An aspartate on a helix of the target is the most distinctive residue of this site: the starting binder meets it with a hydrogen bond, a salt bridge and close packing. The target is the ferredoxin-type protein NapF from Caenispirillum, and the binder is a nanobody of 114 residues. Every structure and every change in binding here comes from computation, not experiment.

Target sequence: MSGSPSLGRRRLLGLRKPDTPPPLRPPWAREDDIADRCTRCGDCLTACPEGILKVGTGGFPEVDFRNGSGECTFCGDCATACSKGVFAAPDPDSAATPPFAALVSIGASCLAEAGVMCQSCGDACPERAIRFALVRGGAPRPSLDLDACTACGACVSVCPADAIAIHPLEGAPA

Starting nanobody: QVQLQESGGGLVQAGGSLRLSCAASGSISYNTPMGWYRQAPGKQREFVAISIILLTDYAGSVKGRFTISRDNAKNTVYLQMNSLEPEDTAVYYCNVEKSLTDYWGQGTQVTVSA

In silico complex, binder last:
Amino acid sequence: MSGSPSLGRRRLLGLRKPDTPPPLRPPWAREDDIADRCTRCGDCLTACPEGILKVGTGGFPEVDFRNGSGECTFCGDCATACSKGVFAAPDPDSAATPPFAALVSIGASCLAEAGVMCQSCGDACPERAIRFALVRGGAPRPSLDLDACTACGACVSVCPADAIAIHPLEGAPA
Amino acid sequence: QVQLQESGGGLVQAGGSLRLSCAASGSISYNTPMGWYRQAPGKQREFVAISIILLTDYAGSVKGRFTISRDNAKNTVYLQMNSLEPEDTAVYYCNVEKSLTDYWGQGTQVTVSA
């Protein structure tokens, strides 16, 4: 039963849907430092070459992958532009400091799960983290390789059923 | 290719504690799913605990007694097992999911005496 670990993963993904999800912060931004140090100056928004940052609730920065290019390239320009200490130092090679503390999931509204041919998210993924398994008599079904996924957001805006969610882990209830 | 080595198993009296370790070779990152499973004699392998990024989850039978943790800098996942019961007796296996492939350790025996 090579799929044993997938049961634990599905339990986690199914149980992490709060009624009011927390906002997704720019990469390497620390939630505690947003509240304590962010002056709402907008420098991080202006610095983002992909145009994916927006003014969110309370004037604080948030990511919206439906803006601009729709993906984070992990360039670190937002962190470099911040003079207030809101960001950890960008380190895309660090195993200990994720750019986004977020979990990506493909939900039940996925057209492929309902038997409709769709591979838009796989085509858009720069890491090739979304793979499609052939099923008898049905459309290939997507599987997300969490190890390869960077939570960059490229798949979000291309999904015709809005089935892909990015679940921020900071700021969520314990 | 990932190779996993469990350690920390042994014999312990009921109510006691053990800490299992699993060292991984190869490239492991913060988003690599890592977990623990166990198999008692004559039973199917069952889920114990999983860690993905900052999230953890546990089987109902161990929740509150077992704690999974990870040290990504050392490519190591731990299982702290407290308030052990004889029903926890099993071979404990470390699991890593990489490239949609499950890698398993050889297992470490945990025996809890009454």

Residues are numbered sequentially along each chain, not by an antibody scheme. The aspartate is target Asp147, approached by the binder's CDR1 and CDR3 loops. CDR1 also lies against the target loop around Ala95 and Pro98, while CDR2 meets target Leu12, Leu103 and Leu169. Each trial alters the working design, meaning the best so far, and is compared with it.

## Trial 1: positions 31 and 99

We begin with p.Asn31Gln/p.Ser99Val. Binder Asn31 rests on target Asp147 and hydrogen-bonds to the backbone of Cys149, while the backbone of binder Ser99 bonds to target Arg131 and Asp145. If these substitutions are applied, predicted binding goes down sharply.

No reliable pose emerges. A longer amide may overshoot its partner, or a branched valine may distort CDR3, but the pair cannot be separated. Both are dropped.

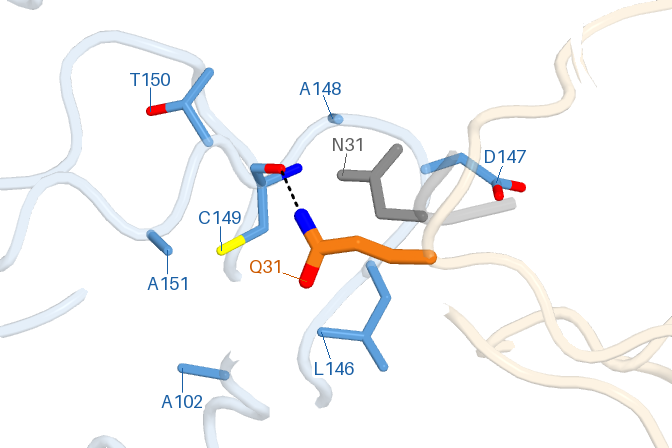
The p.Asn31Gln substitution near target Asp147 and Cys149, with the old side chain in gray, the new one in orange and target residues in blue. In every panel, a dashed line is a polar contact in that particular model; the text follows the consensus of the predictions, so the two can differ.

## Trial 2: positions 32 and 95

Binder Thr32 hydrogen-bonds to target Asp147, and binder Asn95 lies against target Pro5. Here p.Thr32Glu/p.Asn95Tyr is evaluated, and the result is predicted to be a much looser binder than the working design.

The complex cannot be placed with confidence. Glutamate would bring a negative charge up to Asp147, a plausible source of repulsion, though the bulky tyrosine may also contribute. Neither is kept.

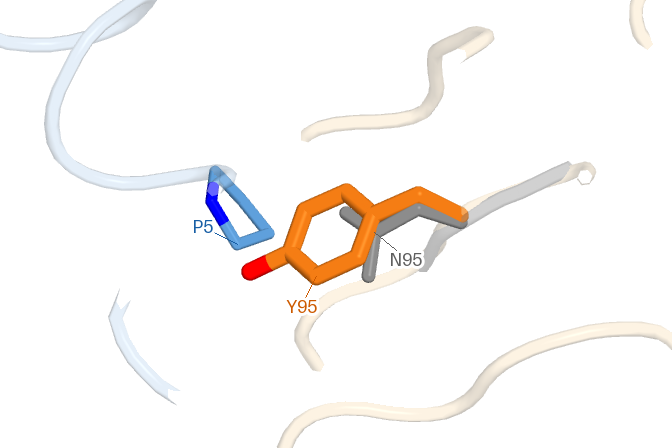
The p.Asn95Tyr substitution beside target Pro5, with the variant laid onto the earlier design's pose.

## Trial 3: position 30

Binder Tyr30, in CDR1, packs against target Ala95, Pro98 and Pro99. With p.Tyr30Trp introduced, computed affinity holds about steady.

Tryptophan covers Ala95 and Pro98 but leaves Pro99, and a few contacts shift elsewhere. Either aromatic ring seems able to lie on this proline-rich loop. The working design keeps tyrosine.

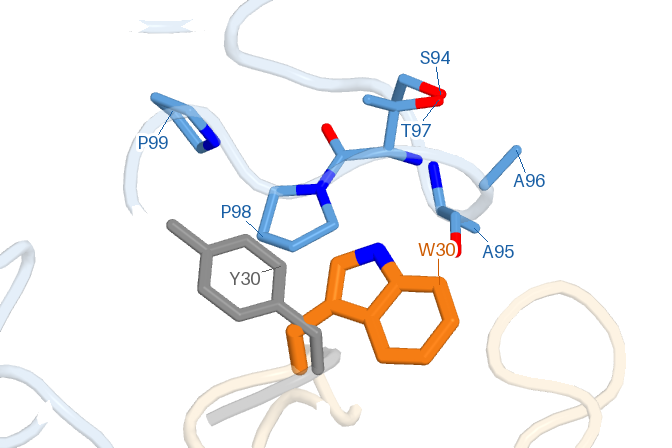
The p.Tyr30Trp substitution against the target loop from Ser94 to Pro99.

## Trial 4: position 100

Binder Leu100, in CDR3, sits against target Arg131, Ser143 and Asp145. The substitution p.Leu100Met renders the binder less potent in the prediction.

Methionine retains Ser143 and Asp145 but loses Arg131. Its slender, flexible chain probably fits this surface less well than leucine's forked end, so leucine stays.

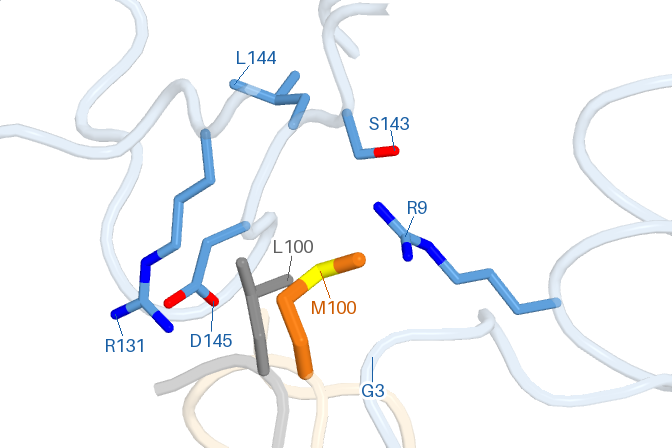
The p.Leu100Met substitution near target Arg131, Ser143 and Asp145.

## Trial 5: positions 52 and 99

Binder Ile52, in CDR2, packs on target Arg9, Leu12 and Leu146, and binder Ser99 makes its backbone bonds to target Arg131 and Asp145. As long as p.Ile52Met/p.Ser99Arg is included, the binder is expected to underperform the working design by a wide margin.

There is no trustworthy pose to inspect. Methionine could disturb the hydrophobic fit, and arginine adds bulk and positive charge near Arg131. Either could be responsible, and both are discarded.

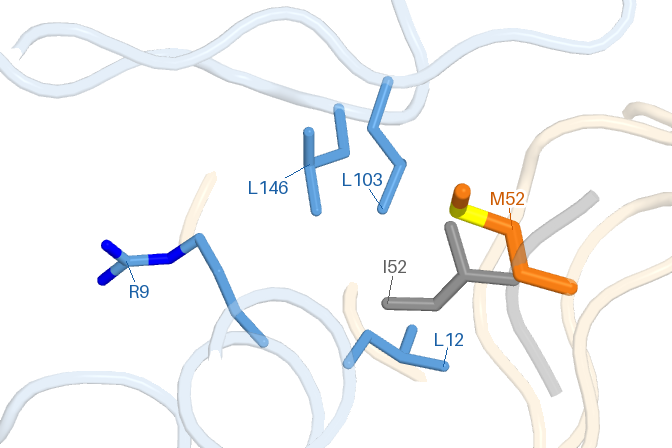
The p.Ile52Met substitution among target Arg9, Leu12, Leu103 and Leu146.

## Trial 6: position 54

Binder Leu54, in CDR2, packs against target Ala101. If p.Leu54Thr is applied, predicted binding goes up.

Threonine only grazes target Ala101, Leu169 and Glu170, so its own contacts do not explain the gain. Elsewhere, binder Ser29, Tyr30 and Ile53 pick up target Ala95, Thr97 and Pro98 respectively, while binder Asp57 loses its salt bridge to target Arg11. The smaller residue may let the loops settle differently. Thr54 joins the working design.

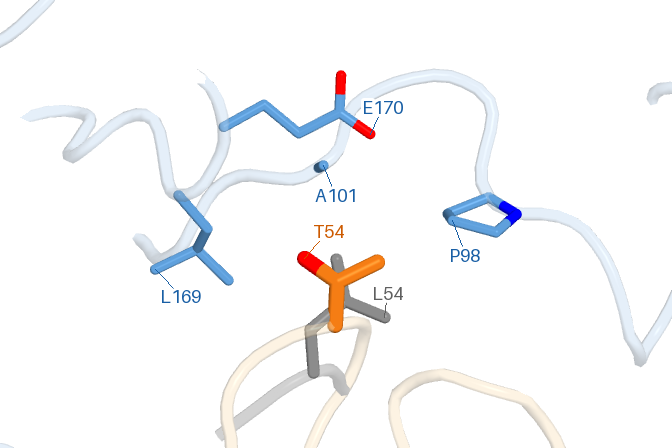
The p.Leu54Thr substitution near target Pro98, Ala101, Leu169 and Glu170.

## Trial 7: positions 57 and 97

Binder Asp57 now has no lasting contact, whereas binder Glu97 hydrogen-bonds to target Ser6 and forms a salt bridge with Arg9. We evaluate p.Asp57Leu/p.Glu97Tyr, and the modelled binder is looser than the working design.

Leu57 reaches target Arg11, Leu12 and Leu15, and Tyr97 leans on Arg9 without the former polar bonds. Removing two acids beside an arginine-rich helix may cost more than the added packing returns, although neither change is tested alone. Both are rejected.

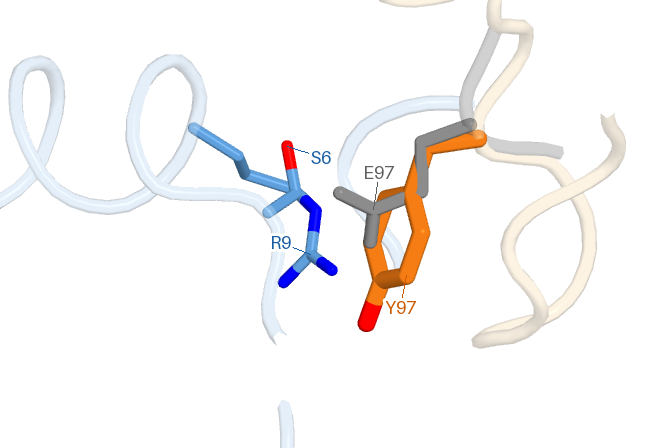
The p.Glu97Tyr substitution beside target Ser6 and Arg9.

## Trial 8: positions 29 and 58

Binder Ser29 touches target Ala95, and binder Tyr58 has no persistent partner at this stage. With p.Ser29Phe/p.Tyr58Phe introduced, predicted affinity falls steeply.

No convincing pose is found, and the earlier contacts do not explain so large a loss. One change adds a ring and the other removes a hydroxyl, but we cannot tell which matters. The working design is unchanged.

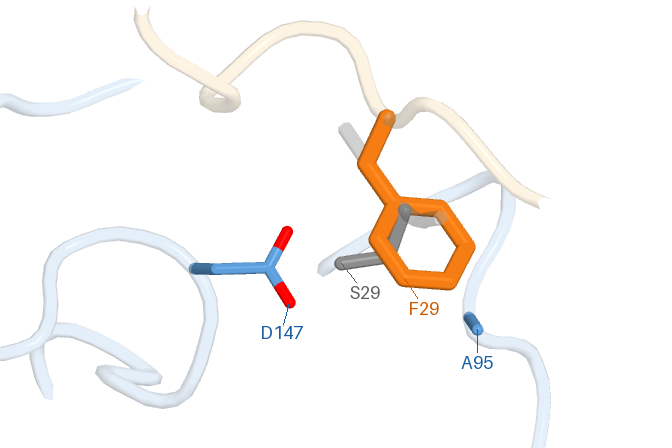
The p.Ser29Phe substitution near target Ala95 and Asp147.

## Trial 9: positions 30 and 53

Binder Tyr30 now lies along target Ala95 to Pro99, with a backbone bond to Ala95. Binder Ile53 packs on target Pro98, Leu103 and Leu169. The pair p.Tyr30Trp/p.Ile53Asn renders the binder more potent, as modelled.

Trp30 covers Ala95 to Pro98 and bonds to the Ala95 backbone. Asn53 hydrogen-bonds to the backbone of target Phe100 and Ala102 while packing on Ala101 and Leu169. An amide can satisfy exposed backbone groups, which an isoleucine side chain cannot. Since tryptophan alone was neutral, asparagine is a tempting explanation, but that test preceded Thr54 and Asn53 is never tried alone. Both are carried forward.

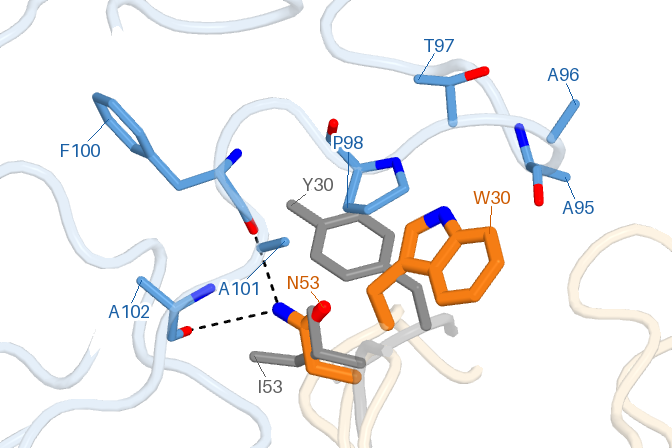
The p.Tyr30Trp/p.Ile53Asn substitutions beside target Ala95 to Pro98 and Phe100 to Ala102.

## Trial 10: position 33

Binder Pro33, in CDR1, contacts target Arg9 and Leu146. As long as p.Pro33Leu is included, the binder is predicted to outbind the working design.

Leucine packs on Gly8 and Arg9, giving up Leu146. In the binder's framework, Tyr37 moves from target Pro5 to Leu7 and bonds to the Gly8 backbone, and Phe47 meets target Arg11. Glycine leaves room on a helix surface, and leucine may fill it and help seat the helix against the framework. Leu33 is kept.

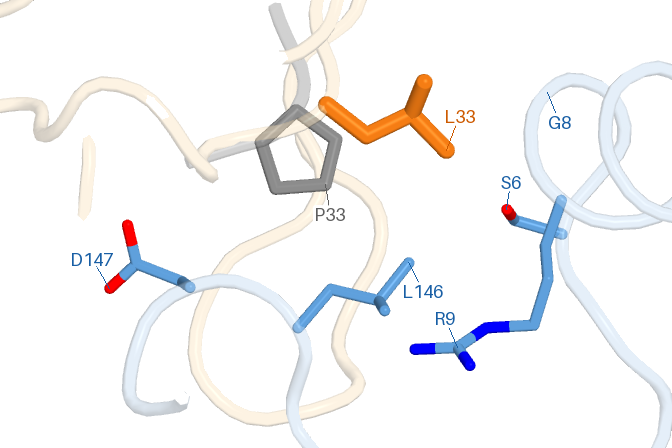
The p.Pro33Leu substitution near target Gly8, Arg9 and Leu146.

## Trial 11: position 52

Binder Ile52 now sits among target Leu12, Leu103 and Leu146. If p.Ile52Leu is applied, computed binding goes down by a large amount.

Leucine keeps Leu12 and Leu103 but misses Leu146. Binder Leu55 and Asp57 also lose target Leu15, and binder Glu97 loses its bond to target Ser6. Because the two residues are isomers, shape is the likely issue, which would also fit the earlier loss involving methionine. Isoleucine remains.

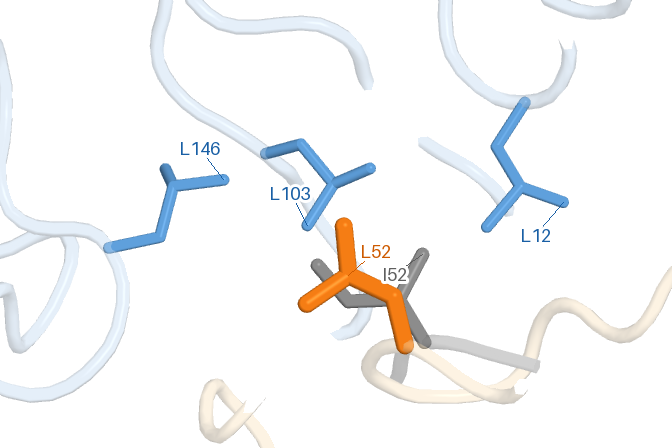
The p.Ile52Leu substitution among target Leu12, Leu103 and Leu146.

## Trial 12: position 100

Binder Leu100 still rests on target Arg131, Ser143 and Asp145. This time p.Leu100Ile is evaluated, and the predicted result is a looser binder than the working design.

Isoleucine keeps those partners and adds target Leu144, so the contacts alone do not account for the loss. Taken with methionine, it suggests that leucine's particular shape suits this spot. The substitution is dropped.

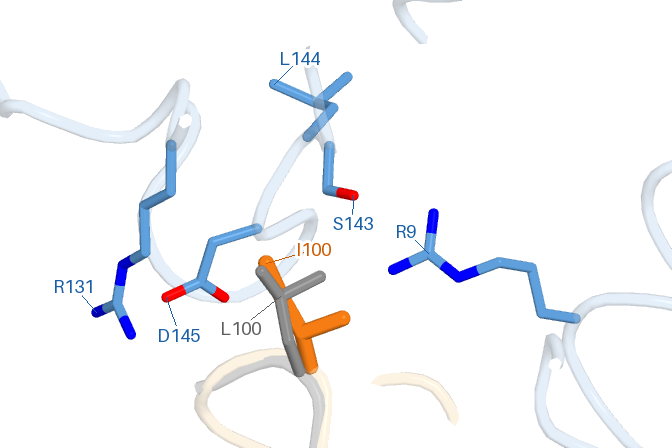
The p.Leu100Ile substitution near target Arg131, Ser143, Leu144 and Asp145.

## Trial 13: position 29

Binder Ser29 now hydrogen-bonds to the backbone of target Asp147. With p.Ser29Tyr introduced, modelled affinity stays about level.

Tyrosine trades that bond for packing on target Ala95, apparently an even exchange. A ring is therefore tolerated in this design, which cautions against blaming Phe29 alone for trial 8. Serine is retained.

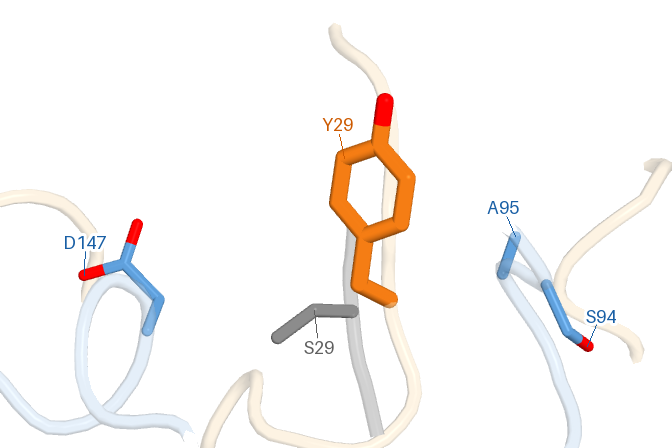
The p.Ser29Tyr substitution near target Ser94, Ala95 and Asp147.

## Trial 14: position 99

Binder Ser99 by now only brushes target Arg131 and Asp145. The substitution p.Ser99Asn renders the binder less potent, according to the prediction.

Asparagine gains a hydrogen bond to Arg131, but binder Trp30 loses one to the backbone of target Ser94. Valine and arginine also appeared here in losing pairs, so the position may favor a small residue. Serine stays.

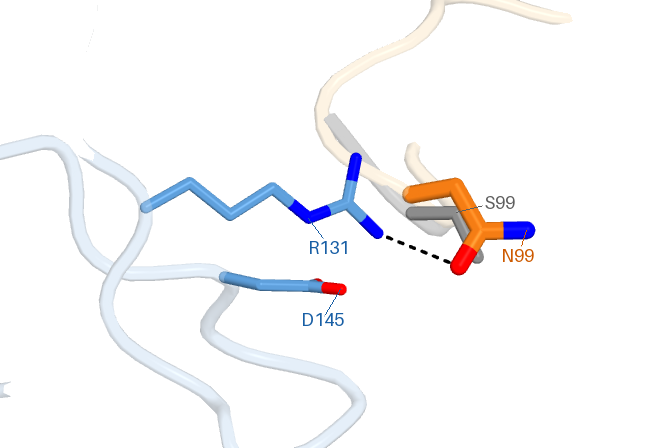
The p.Ser99Asn substitution beside target Arg131 and Asp145.

## Trial 15: position 55

Binder Leu55, in CDR2, spans target Leu15 and Leu169. As long as p.Leu55Ile is included, the binder is expected to underperform the working design.

Isoleucine touches only Leu169. Branching closer to the backbone probably keeps it from reaching both partners, and it is not adopted.

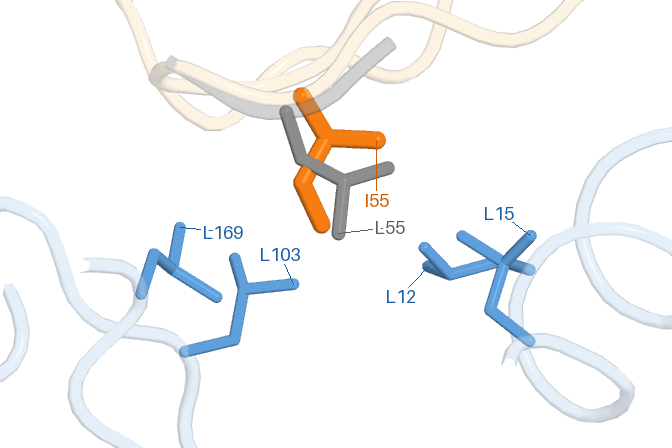
The p.Leu55Ile substitution near target Leu15 and Leu169.

## Trial 16: positions 30 and 54

Binder Trp30 covers target Ala95 to Pro98 and bonds to the Ser94 backbone. Binder Thr54 lightly touches target Pro98, Ala101, Leu169 and Glu170. If p.Trp30Tyr/p.Thr54Gly is applied, predicted binding drops greatly.

Tyrosine packs on Ala95, Pro98 and Pro99 without the Ser94 bond, and glycine merely skims target Ala172. Glycine may make CDR2 too flexible, or tryptophan may matter more than it did in trial 3. The pair leaves this unresolved, and neither is kept.

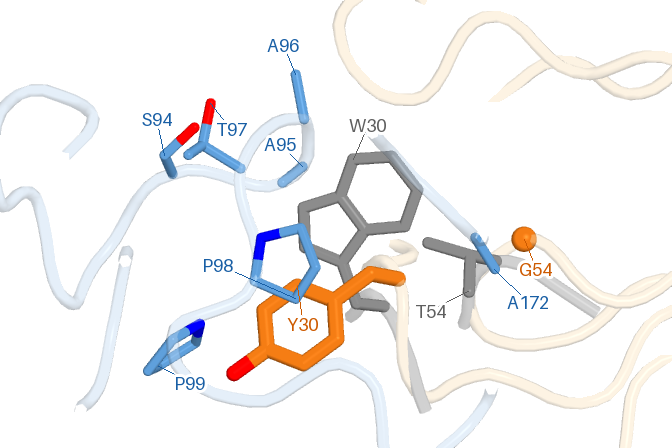
The p.Trp30Tyr/p.Thr54Gly substitutions near target Ser94 to Pro99 and Ala172.

## What this target asks of a binder

The best design overall comes from trial 10 and carries p.Tyr30Trp/p.Pro33Leu/p.Ile53Asn/p.Leu54Thr. It is predicted to bind far better than the starting nanobody, with a confidently modelled interface.

Final nanobody: QVQLQESGGGLVQAGGSLRLSCAASGSISWNTLMGWYRQAPGKQREFVAISINTLTDYAGSVKGRFTISRDNAKNTVYLQMNSLEPEDTAVYYCNVEKSLTDYWGQGTQVTVSA

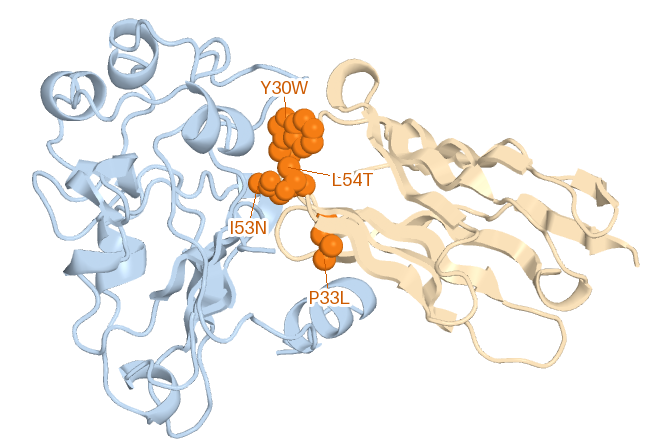
The final complex, with the target in pale blue, the binder in pale orange and side chains that differ from the start as orange spheres.

The predictions favor polar partners for the target's charged residues: binder Thr32 and Lys98 at Asp147, Glu97 at Arg9, and Asp57 at Arg11. This rests on contacts and paired substitutions rather than isolated tests. Along the target's loop from Ser94 onward, they favor an aromatic ring at binder position 30, an asparagine at 53 to meet the backbone, and threonine over leucine at 54.

Hydrophobic positions appear to need exact shapes: binder Leu33 against target Gly8 and Arg9, Ile52 among the target's leucines, Leu55 between Leu15 and Leu169, and Leu100 beside Arg131. The predictions argue against swapping leucine and isoleucine at binder positions 52, 55 and 100, or enlarging Ser99. More tentatively, they discourage an acid facing Asp147, removal of the acids facing the arginines, and glycine at binder position 54.